# Reading the interface between a minibinder and YhfK

An aspartate stands out from a loop of our target, the putative sugar epimerase YhfK from Pseudomonadota, and all three helices of our 94-residue minibinder gather around it. From there the interface spreads to a target helix with acidic side chains and to a loop carrying lysines.

Here is the target: MKILVAGANGAIGQILVDKLIERGYEVAGMVRKESQQDALRKAGAEAVLADLTDKESLAKAVEQRDAVVFVAGSKGKALESVDRDGAIHLCDTAKNADVPRFILLSSIFAGRPEQGPENLQPYLKAKLAADVHMQKSGLDYTILRPGALKDTAETGAIRIDDSFEDTDAEISRADVAEVIAASLSEPKTIGAVFEFIAGDTPIDEALARLG

And here is the starting binder: NGNDYPEYDLGTEDGRLEAIRDELQDVLHELLREERRLRRLIDRLEEIGSSASAEIIAALRAAIAVIQADEAAVSALIDAVTAATGDTLYYFYT

Here is the predicted structure of the unmutated complex.
């Protein structure tokens, strides 16, 4: 199974690439600069030059893939062109290339941006716009809305909800990467949109209960 | 896009701190990779199932605990850098 990862050099993306290779997937990582290619190749992945802000560059990146995973972000500095439009461009490109499986990393509160912290609302609105576009695409999507991302140790366990009322909602970046990797092999995640945080249910078990 | 987005402004203190935070995340990623490697060795030993494997598995779990302590220390350094910049949006960066 051939997986394209947008955001492969990011904090979650690097962990995810390793996890996907360990699971026996063929992995291609999208990078914008030639200097980023060697790290992906050392990890055992193919490196593909493409730019989320250049829609034409995406067509070749998605060719012959079985699934696309979007974990890219702009660190708040290009929310509209990268976080929003980059996801939309890649979604449209995957659809046009008949690549049906798409995992979109979104955020807690993206379904309800005005309920999120005020300083986060522009980010959440960008994520919502991409989420809505994905839901209308006809793809076999999964939209993942993790809590606040921490650099803490992997636990392997989460709690899933349609939406959390609790604002103390954290999860490690390593556990988010595990949820993404596990979703690719769990049919119950197709068409799912859910929030998740650190919790007590093993990830595979939590995902199998969707539906 | 990969993790080159955005580029840091190394002419500013905050930009230099953000670059250091990225280096700390690289350190964390290497620690996570080593932990996973040791966990795969444990899985292989459990498939063997001999009584001799139990002592080796215990030693590997002890080695993993040391790696996890280093992960926690690096995570705390990342939090300290984030606090120094005031960039609370960091906890939403993917």
């Amino acid at each position: 199974m051939k997986i394209l990862v947008a955001g492969a050099n990011g904090a979650i993306g690097q962990i995810l690439v390793d996890k996907l290779i360990e699971r026996g997937y063929e992995v291609a990582g999208m990078v914008r600069k030639e200097s980023q290619q060697d790290a992906l190749r050392k990890a055992g992945a193919e490196a593909v030059l493409a730019d989320l802000t250049d829609k034409e560059s995406l067509a070749k990146a998605v060719e012959q893939r079985d699934a696309v995973v979007f974990v890219a972000g702009s660190k708040g500095k290009a929310l509209e062109s990268v976080d929003r439009d980059g996801a939309i461009h890649l979604c449209d490109t995957a659809k046009n290339a008949d690549v049906p499986r798409f995992i979109l990393l979104s955020s807690i509160f993206a379904g309800r941006p005005e309920q999120g912290p005020e300083n986060l609302q522009p980010y959440l609105k960008a994520k919502l716009a991409a989420d809505v576009h994905m839901q209308k695409s006809g793809l076999d999507y999964t939209i993942l809305r993790p809590g606040a991302l921490k650099d803490t140790a992997e636990t392997g366990a989460i709690r899933i909800d349609d939406s959390f009322e609790d604002t103390d909602a954290e999860i490690s970046r390593a556990d988010v990467a595990e949820v993404i990797a596990a979703s690719l092999s769990e049919p119950k995640t197709i068409g799912a949109v859910f929030e998740f945080i650190a919790g007590d249910t093993p990830i595979d078990e939590a995902l199998a209960r969707l539906g | 896009n990969g993790n080159d987005y955005p580029e840091y402004d190394l002419g500013t203190e905050d930009g230099r701190l953000e670059a250091i935070r990225d280096e700390l995340q690289d350190v964390l990623h290497e620690l996570l990779r080593e932990e996973r490697r040791l966990r795969r060795l444990i899985d292989r030993l459990e498939e063997i199932g001999s009584s001799a494997s139990a002592e080796i598995i215990a030693a590997l779990r002890a080695a993993i605990a040391v790696i996890q302590a280093d992960e926690a220390a690096v995570s705390a350094l990342i939090d300290a850098v984030t606090a120094a910049t005031g960039d609370t949006l960091y906890y939403f960066y993917t």

Every structure and every verdict on binding that follows comes from prediction, and none has been measured. We will go through a ranked series of variants, each made from and compared with the working design, meaning the best one so far.

The aspartate is target D151, the acidic helix carries target D18 and E22, and the lysine loop carries target K75 and K77. Besides its helices, the binder brings an N-terminal loop and an aromatic C-terminal segment to this surface.

## The two ends of the binder and the aspartate loop

We begin with Y93A, near the binder's C-terminus, and predicted binding is about the same. The tyrosine lies against target K75 and hydrogen bonds to its backbone. Alanine gives up that bond but still touches the lysine, and its own backbone still bonds to target R173. Binder L89 also picks up target Y123. The ring seems dispensable here, but with no gain, the start remains our working design.

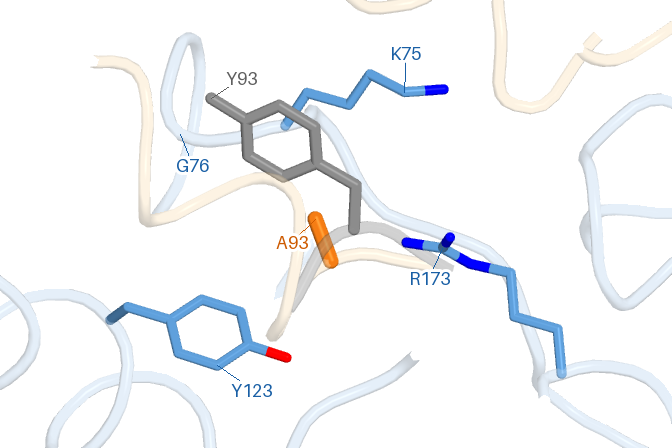
Y93A, with the old side chain in gray, the new one in orange, and target K75, G76, Y123 and R173 in blue. These views use one predicted model apiece and draw its polar contacts as dashes; the text follows the consensus of the predictions, so the two can differ.

At the other end of the chain, G2Y leaves computed binding roughly level. Glycine only brushes the target, around N9 and R32, whereas tyrosine rests on target L52 and hydrogen bonds to its backbone. Why would new contacts earn nothing? Perhaps pinning down a flexible tail costs about as much as they return.

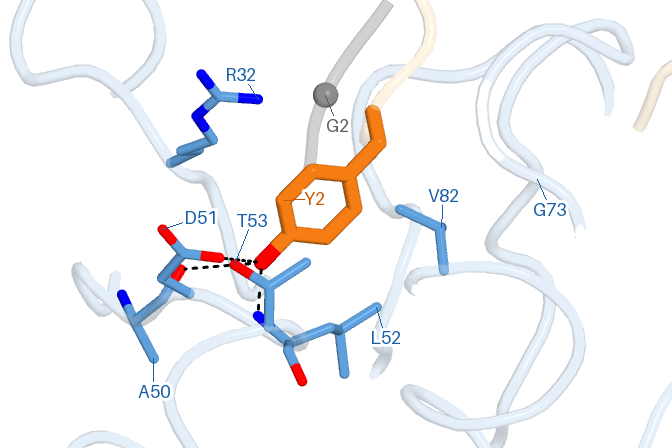
G2Y near target R32, D51 and L52, with the old binder laid onto the new pose.

With S75E, in the binder's second helix, the design is about as likely to bind, by the model. Serine touches target D151 and hydrogen bonds to its backbone. Glutamate loses the bond but extends to target T152, while elsewhere the salt bridge from binder E18 to target K77 drops out. The wider contact may offset those losses, even with one acid next to another.

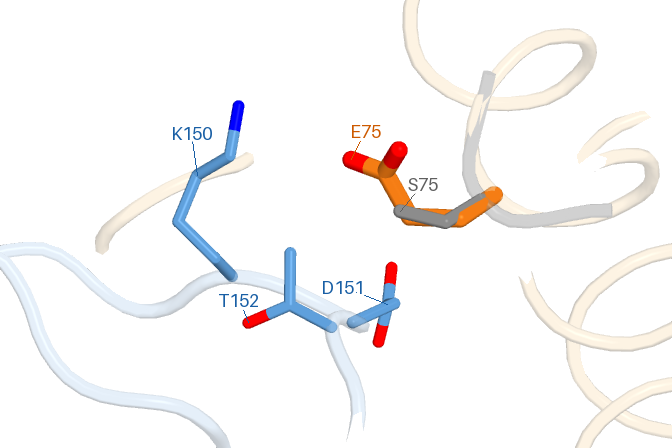
S75E beside target K150, D151 and T152.

Back in the tail, G2D makes no real difference to predicted binding. The glancing contacts of glycine give way to an aspartate with no steady partner, and at the far end binder Y93 adds a contact with target G76. So neither a ring nor a charge at position 2 improves on glycine.

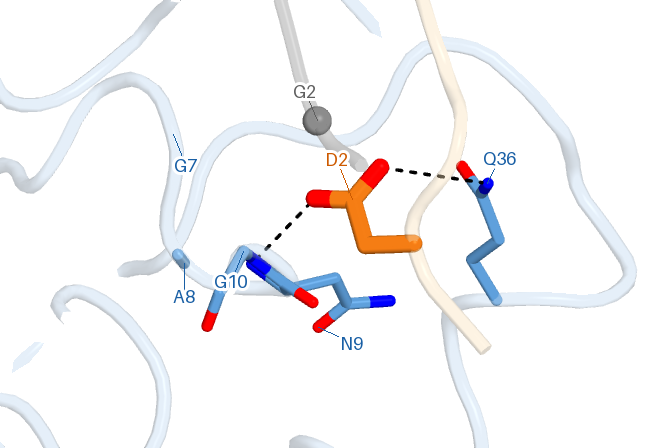
G2D near target G7, N9 and Q36, with the old binder superimposed on the new pose.

Now take F92V, in the binder's third helix, where computed binding holds about steady. Phenylalanine sits among target L120, Y123 and A148, with its backbone bonded to Y123. Valine keeps L120 and Y123 but loses A148 and the hydrogen bond, and binder E18 again parts from target K77. A smaller hydrophobic side chain apparently covers enough of this patch.

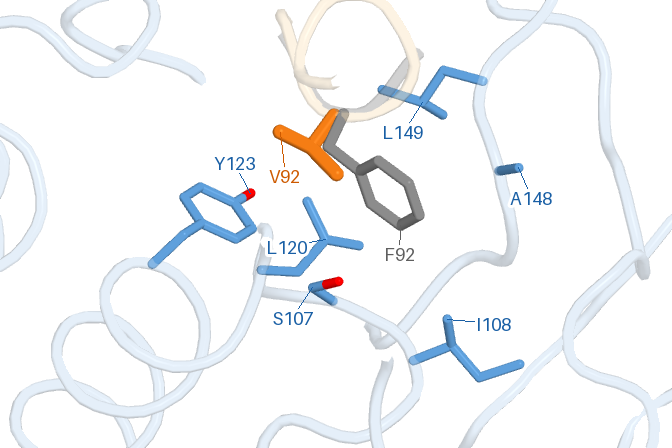
F92V among target I108, L120, Y123 and A148.

Pairing S75H with Y93W gives a variant predicted to bind about as tightly as the working design. Histidine trades serine's hydrogen bond to target D151 for contact across D151 and T152. Tryptophan loses the bond to the backbone of target K75 but spreads over K75, G76 and Y123. Meanwhile binder F92 stops leaning on target Y123, and binder D79 loses its salt bridge to target K150. It looks as though the bigger rings mostly redistribute contact.

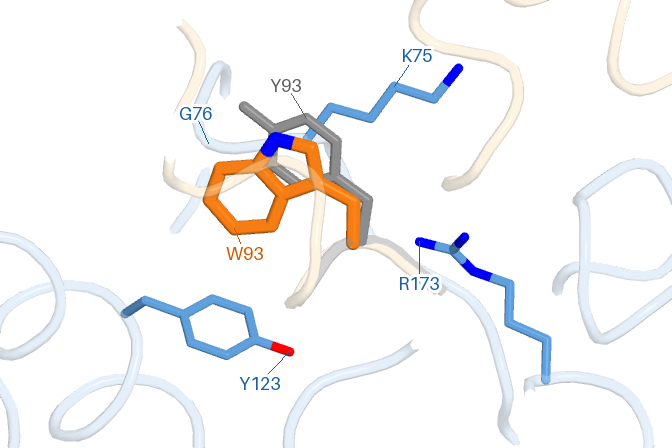
Y93W with target K75, G76, Y123 and R173.

## The N-terminal loop and the charged edges

Y5F and L89Y come together, and predicted binding is essentially unchanged. In the binder's N-terminal loop, position 5 sheds a hydroxyl, keeps target V82 and adds target R32. In the third helix, position 89 gains a ring but meets the same target residues, N119 and L120. The bridge from binder E18 to target K77 is lost, and we cannot separate the effects of the two changes.

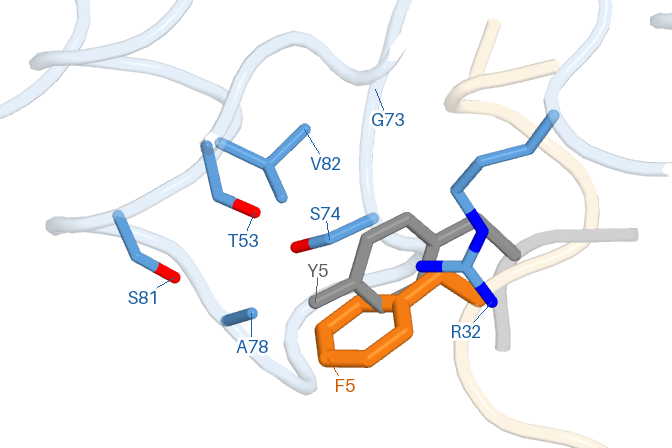
Y5F near target R32, S74 and V82.

Y5I also leaves the design about as likely to bind, by the model. Where tyrosine lies against target V82, isoleucine merely grazes target K75. That suggests the ring's contact contributes little in this arrangement of the loop.

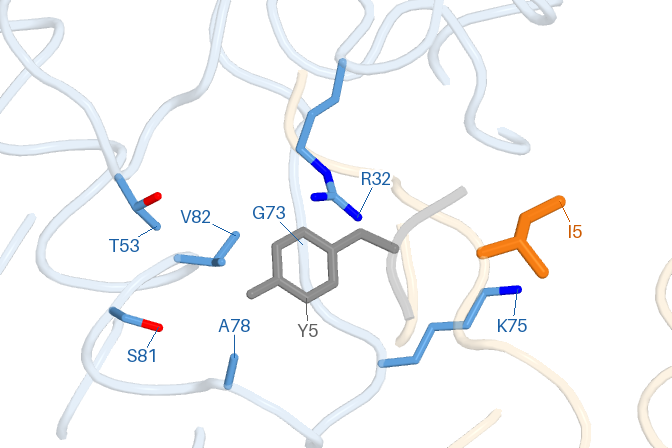
Y5I with target R32, K75 and V82.

For N3S, computed binding stays about where it is. Asparagine hydrogen bonds to the backbone of target N9, and the shorter serine settles against target K75 instead. A flexible loop can plausibly exchange one modest contact for another at little cost.

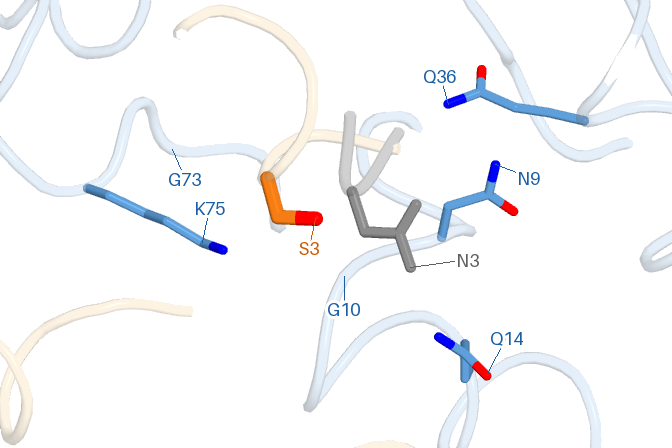
N3S near target N9, G73 and K75.

Along the binder's first helix, E18Q together with R40Y has little effect on predicted binding. Binder E18 forms a salt bridge with target K77, and binder R40 forms one with target E22. Both vanish, since glutamine finds no lasting partner and tyrosine only skims E22. Ion pairs exposed to water often contribute little, which may be the case here.

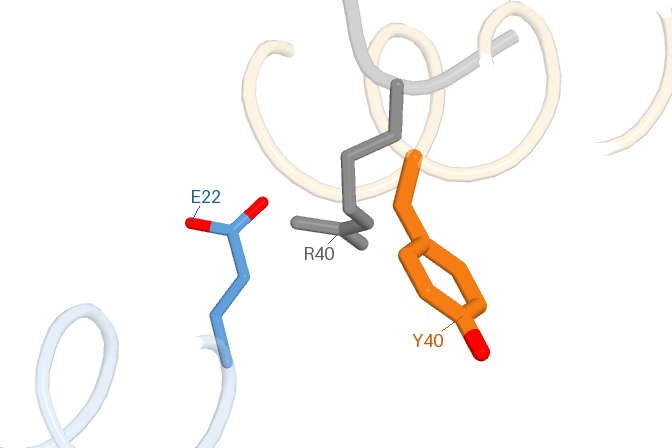
R40Y beside target E22.

N3Q lengthens a side chain by one carbon, and the variant is predicted to bind much as before. The hydrogen bond to the backbone of target N9 disappears, leaving faint contact with target R32 and G73. Serine and glutamine both do without that bond, so it appears to be optional.

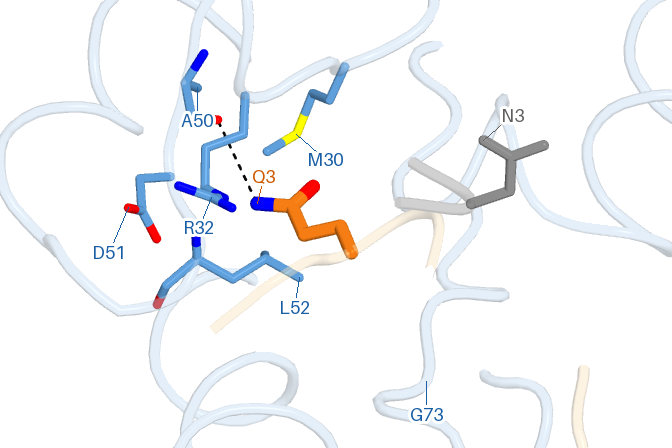
N3Q near target R32 and G73, with the old binder laid onto the new pose.

## Around the aspartate and lysine loops

Combine S75F with Y93E, and predicted binding is weaker. Phenylalanine loses serine's bond to the backbone of target D151 and lies across D151, T152 and A153. Glutamate preserves the tyrosine's links to target K75 and R173, and binder L89 gains target Y123.

The contacts alone do not explain the drop, because glutamate and histidine at position 75 lose the same bond without penalty. A wholly nonpolar ring may suit that polar loop poorly, or a charge at position 93 may be costly to take out of water. Neither change is tried alone, and neither is kept.

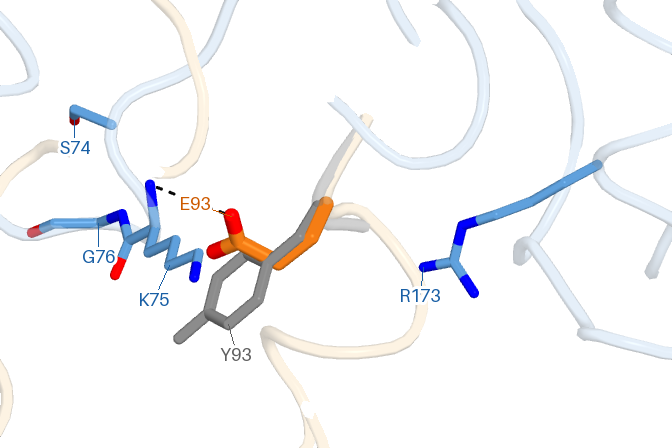
Y93E with target S74, K75, G76 and R173.

N1T with D79L leaves computed binding about level. The binder's first residue loses its backbone hydrogen bond to target G7, and leucine in the second helix cannot replace aspartate's salt bridge to target K150. Neither new residue holds a steady contact, although binder D26 gains a hydrogen bond to target Q14, which may compensate.

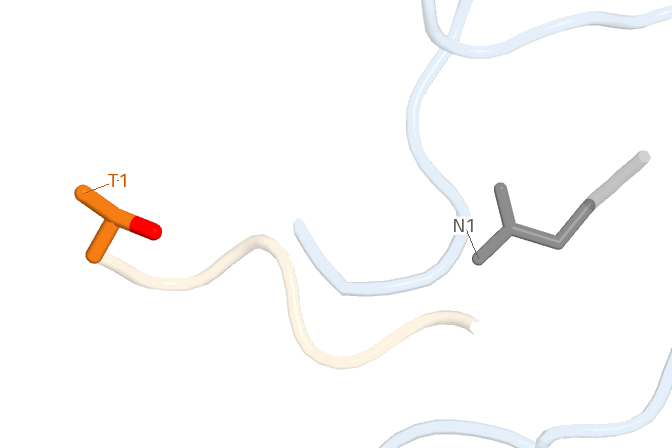
N1T, with the old binder laid onto the new pose and no target residue close enough to draw.

Shortening a binder acid with E18D makes the design neither more nor less likely to bind, by the model. Glutamate reaches target K77 for a salt bridge, while aspartate hardly gets there. This is our most direct sign that the bridge is expendable. The working design is still the starting sequence.

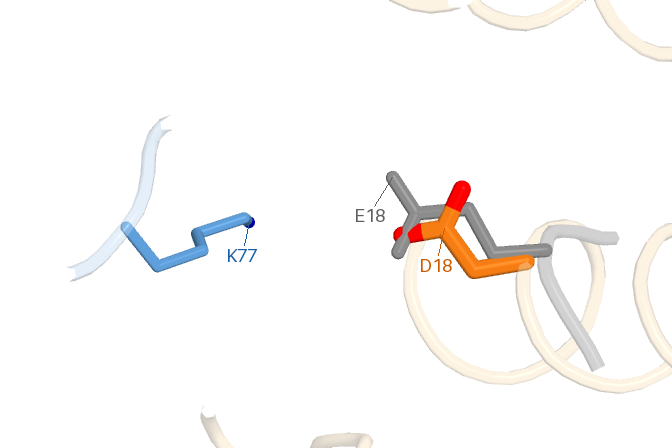
The binder change E18D opposite target K77.

## The binder's termini and first helix

N1G removes the side chain of the binder's first residue, and predicted binding is stronger. Its backbone now hydrogen bonds to the backbone of target A11 instead of G7. The C-terminal segment adjusts too: binder F92 exchanges its side-chain contact with target Y123 for I108, binder Y93 gains target G76 and Y123, and the side chain of binder Y90 leaves target R173.

Glycine allows backbone angles that are difficult for other residues, so it may let the tail sit in a way that asparagine and threonine do not. This variant becomes the working design.

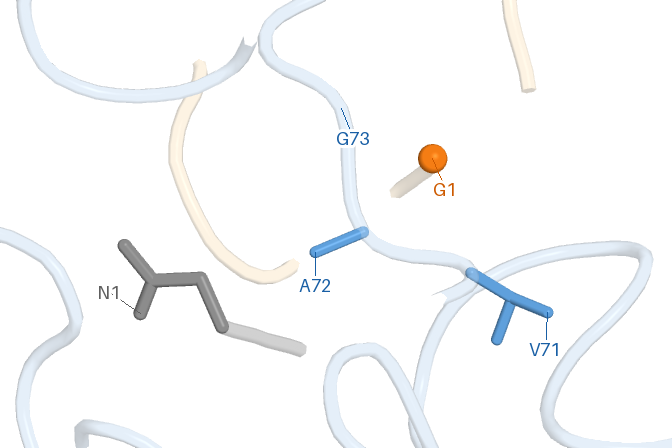
N1G near target V71, A72 and G73, with the old binder superimposed on the new pose.

On that background comes R33K, in the binder's first helix, and computed binding goes up. Arginine forms a salt bridge with target D18; lysine keeps it and also lies closely against that residue. Elsewhere, binder Q25 closes on target D151 and binder S75 on target T152, while binder H29 loses its hydrogen bond to the side chain of target Q14. The charge is the same, so the benefit may come from a slimmer side chain letting the helices settle. We carry R33K forward with N1G.

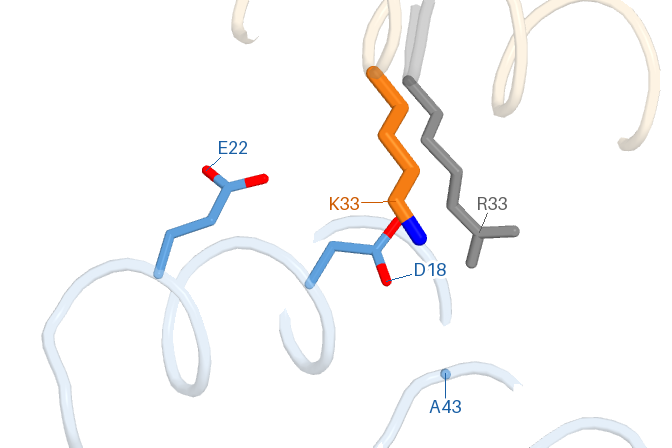
The binder change R33K facing target D18 and E22.

Two turns back along that helix is Q25Y, and this variant is predicted to bind far more weakly. In the working design, glutamine both touches target D151 and hydrogen bonds to it. Tyrosine still touches D151, but reaches on to target A11 and bonds to its backbone instead. Salt bridges from binder K33 to target D18 and from binder R36 to target E154 are lost, as is the contact of binder S75 with target T152.

Binder Y90 regains its side-chain hold on target R173 and binder Y91 leans on target L149, yet these do not make up the difference. A reasonable inference is that the bulky ring pushes the helix out of position. Glutamine stays.

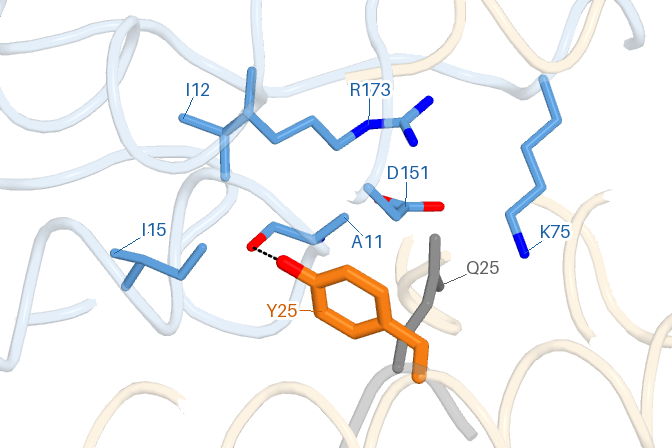
Q25Y among target A11, I15, D151 and R173.

With P6V and Y90F together, the design is more likely to bind, by the model. In the N-terminal loop, proline rests on target K77, whereas valine meets target S74 and K75. Its neighbors engage as well: binder N3 hydrogen bonds to the backbone of target G73, and binder D4 bonds to target N9 and touches V31. In the third helix, phenylalanine lacks the hydroxyl that bonds to target D151, but the backbone bond to target R173 survives.

Releasing proline's constraint may help the loop fit, though no variant separates this from Y90F. Both changes join the working design.

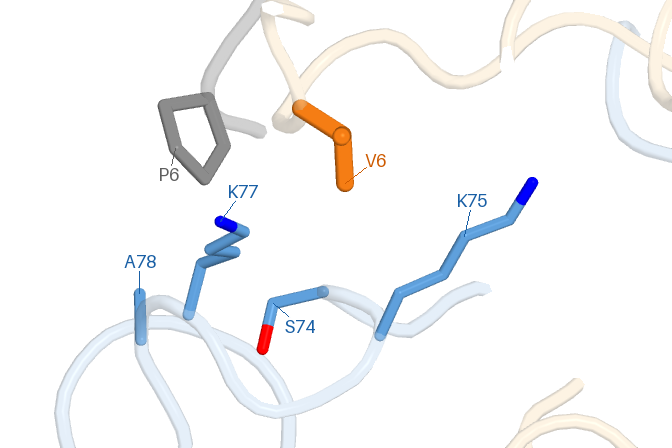
P6V beside target S74, K75 and K77.

## The interface as a whole

The best design of the series carries N1G, P6V, R33K and Y90F. It is predicted to bind far more tightly than the start, and its interface is modelled with confidence.

Its sequence is: GGNDYVEYDLGTEDGRLEAIRDELQDVLHELLKEERRLRRLIDRLEEIGSSASAEIIAALRAAIAVIQADEAAVSALIDAVTAATGDTLFYFYT

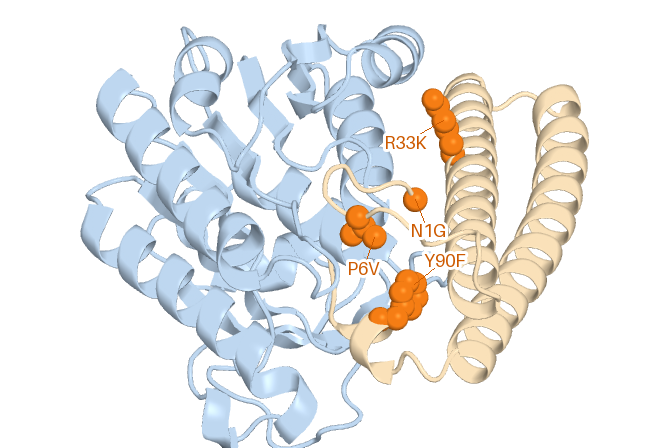
The whole final complex, with the target in pale blue, the binder in pale orange and the side chains that differ from the start as orange spheres.

So what does this target want? Around target D151, the predictions favor a polar glutamine at binder position 25, with hydrophobic L28 and I78 alongside and S75 bonding to the target backbone. Opposite target D18 and E22 they favor positive charge, with lysine preferred to arginine at binder position 33. Binder H29 and R36 also engage that helix, although, like L28 and I78, they are never varied.

At the binder's C-terminal end, the favored design lays hydrophobic side chains at 89 and 92 against target L120, and uses backbone hydrogen bonds to reach target L149 and R173. There is some latitude in side-chain size here. At the N-terminal end, the predictions favor glycine at position 1, and valine at 6 when accompanied by phenylalanine at 90. The salt bridges from binder positions 18, 40 and 79 appear less important, and extra bulk at position 2 brings no computed gain.

What the predictions argue against is phenylalanine at 75 combined with glutamate at 93 and, most strongly, a tyrosine ring at 25 in place of the glutamine that bonds to the target's aspartate.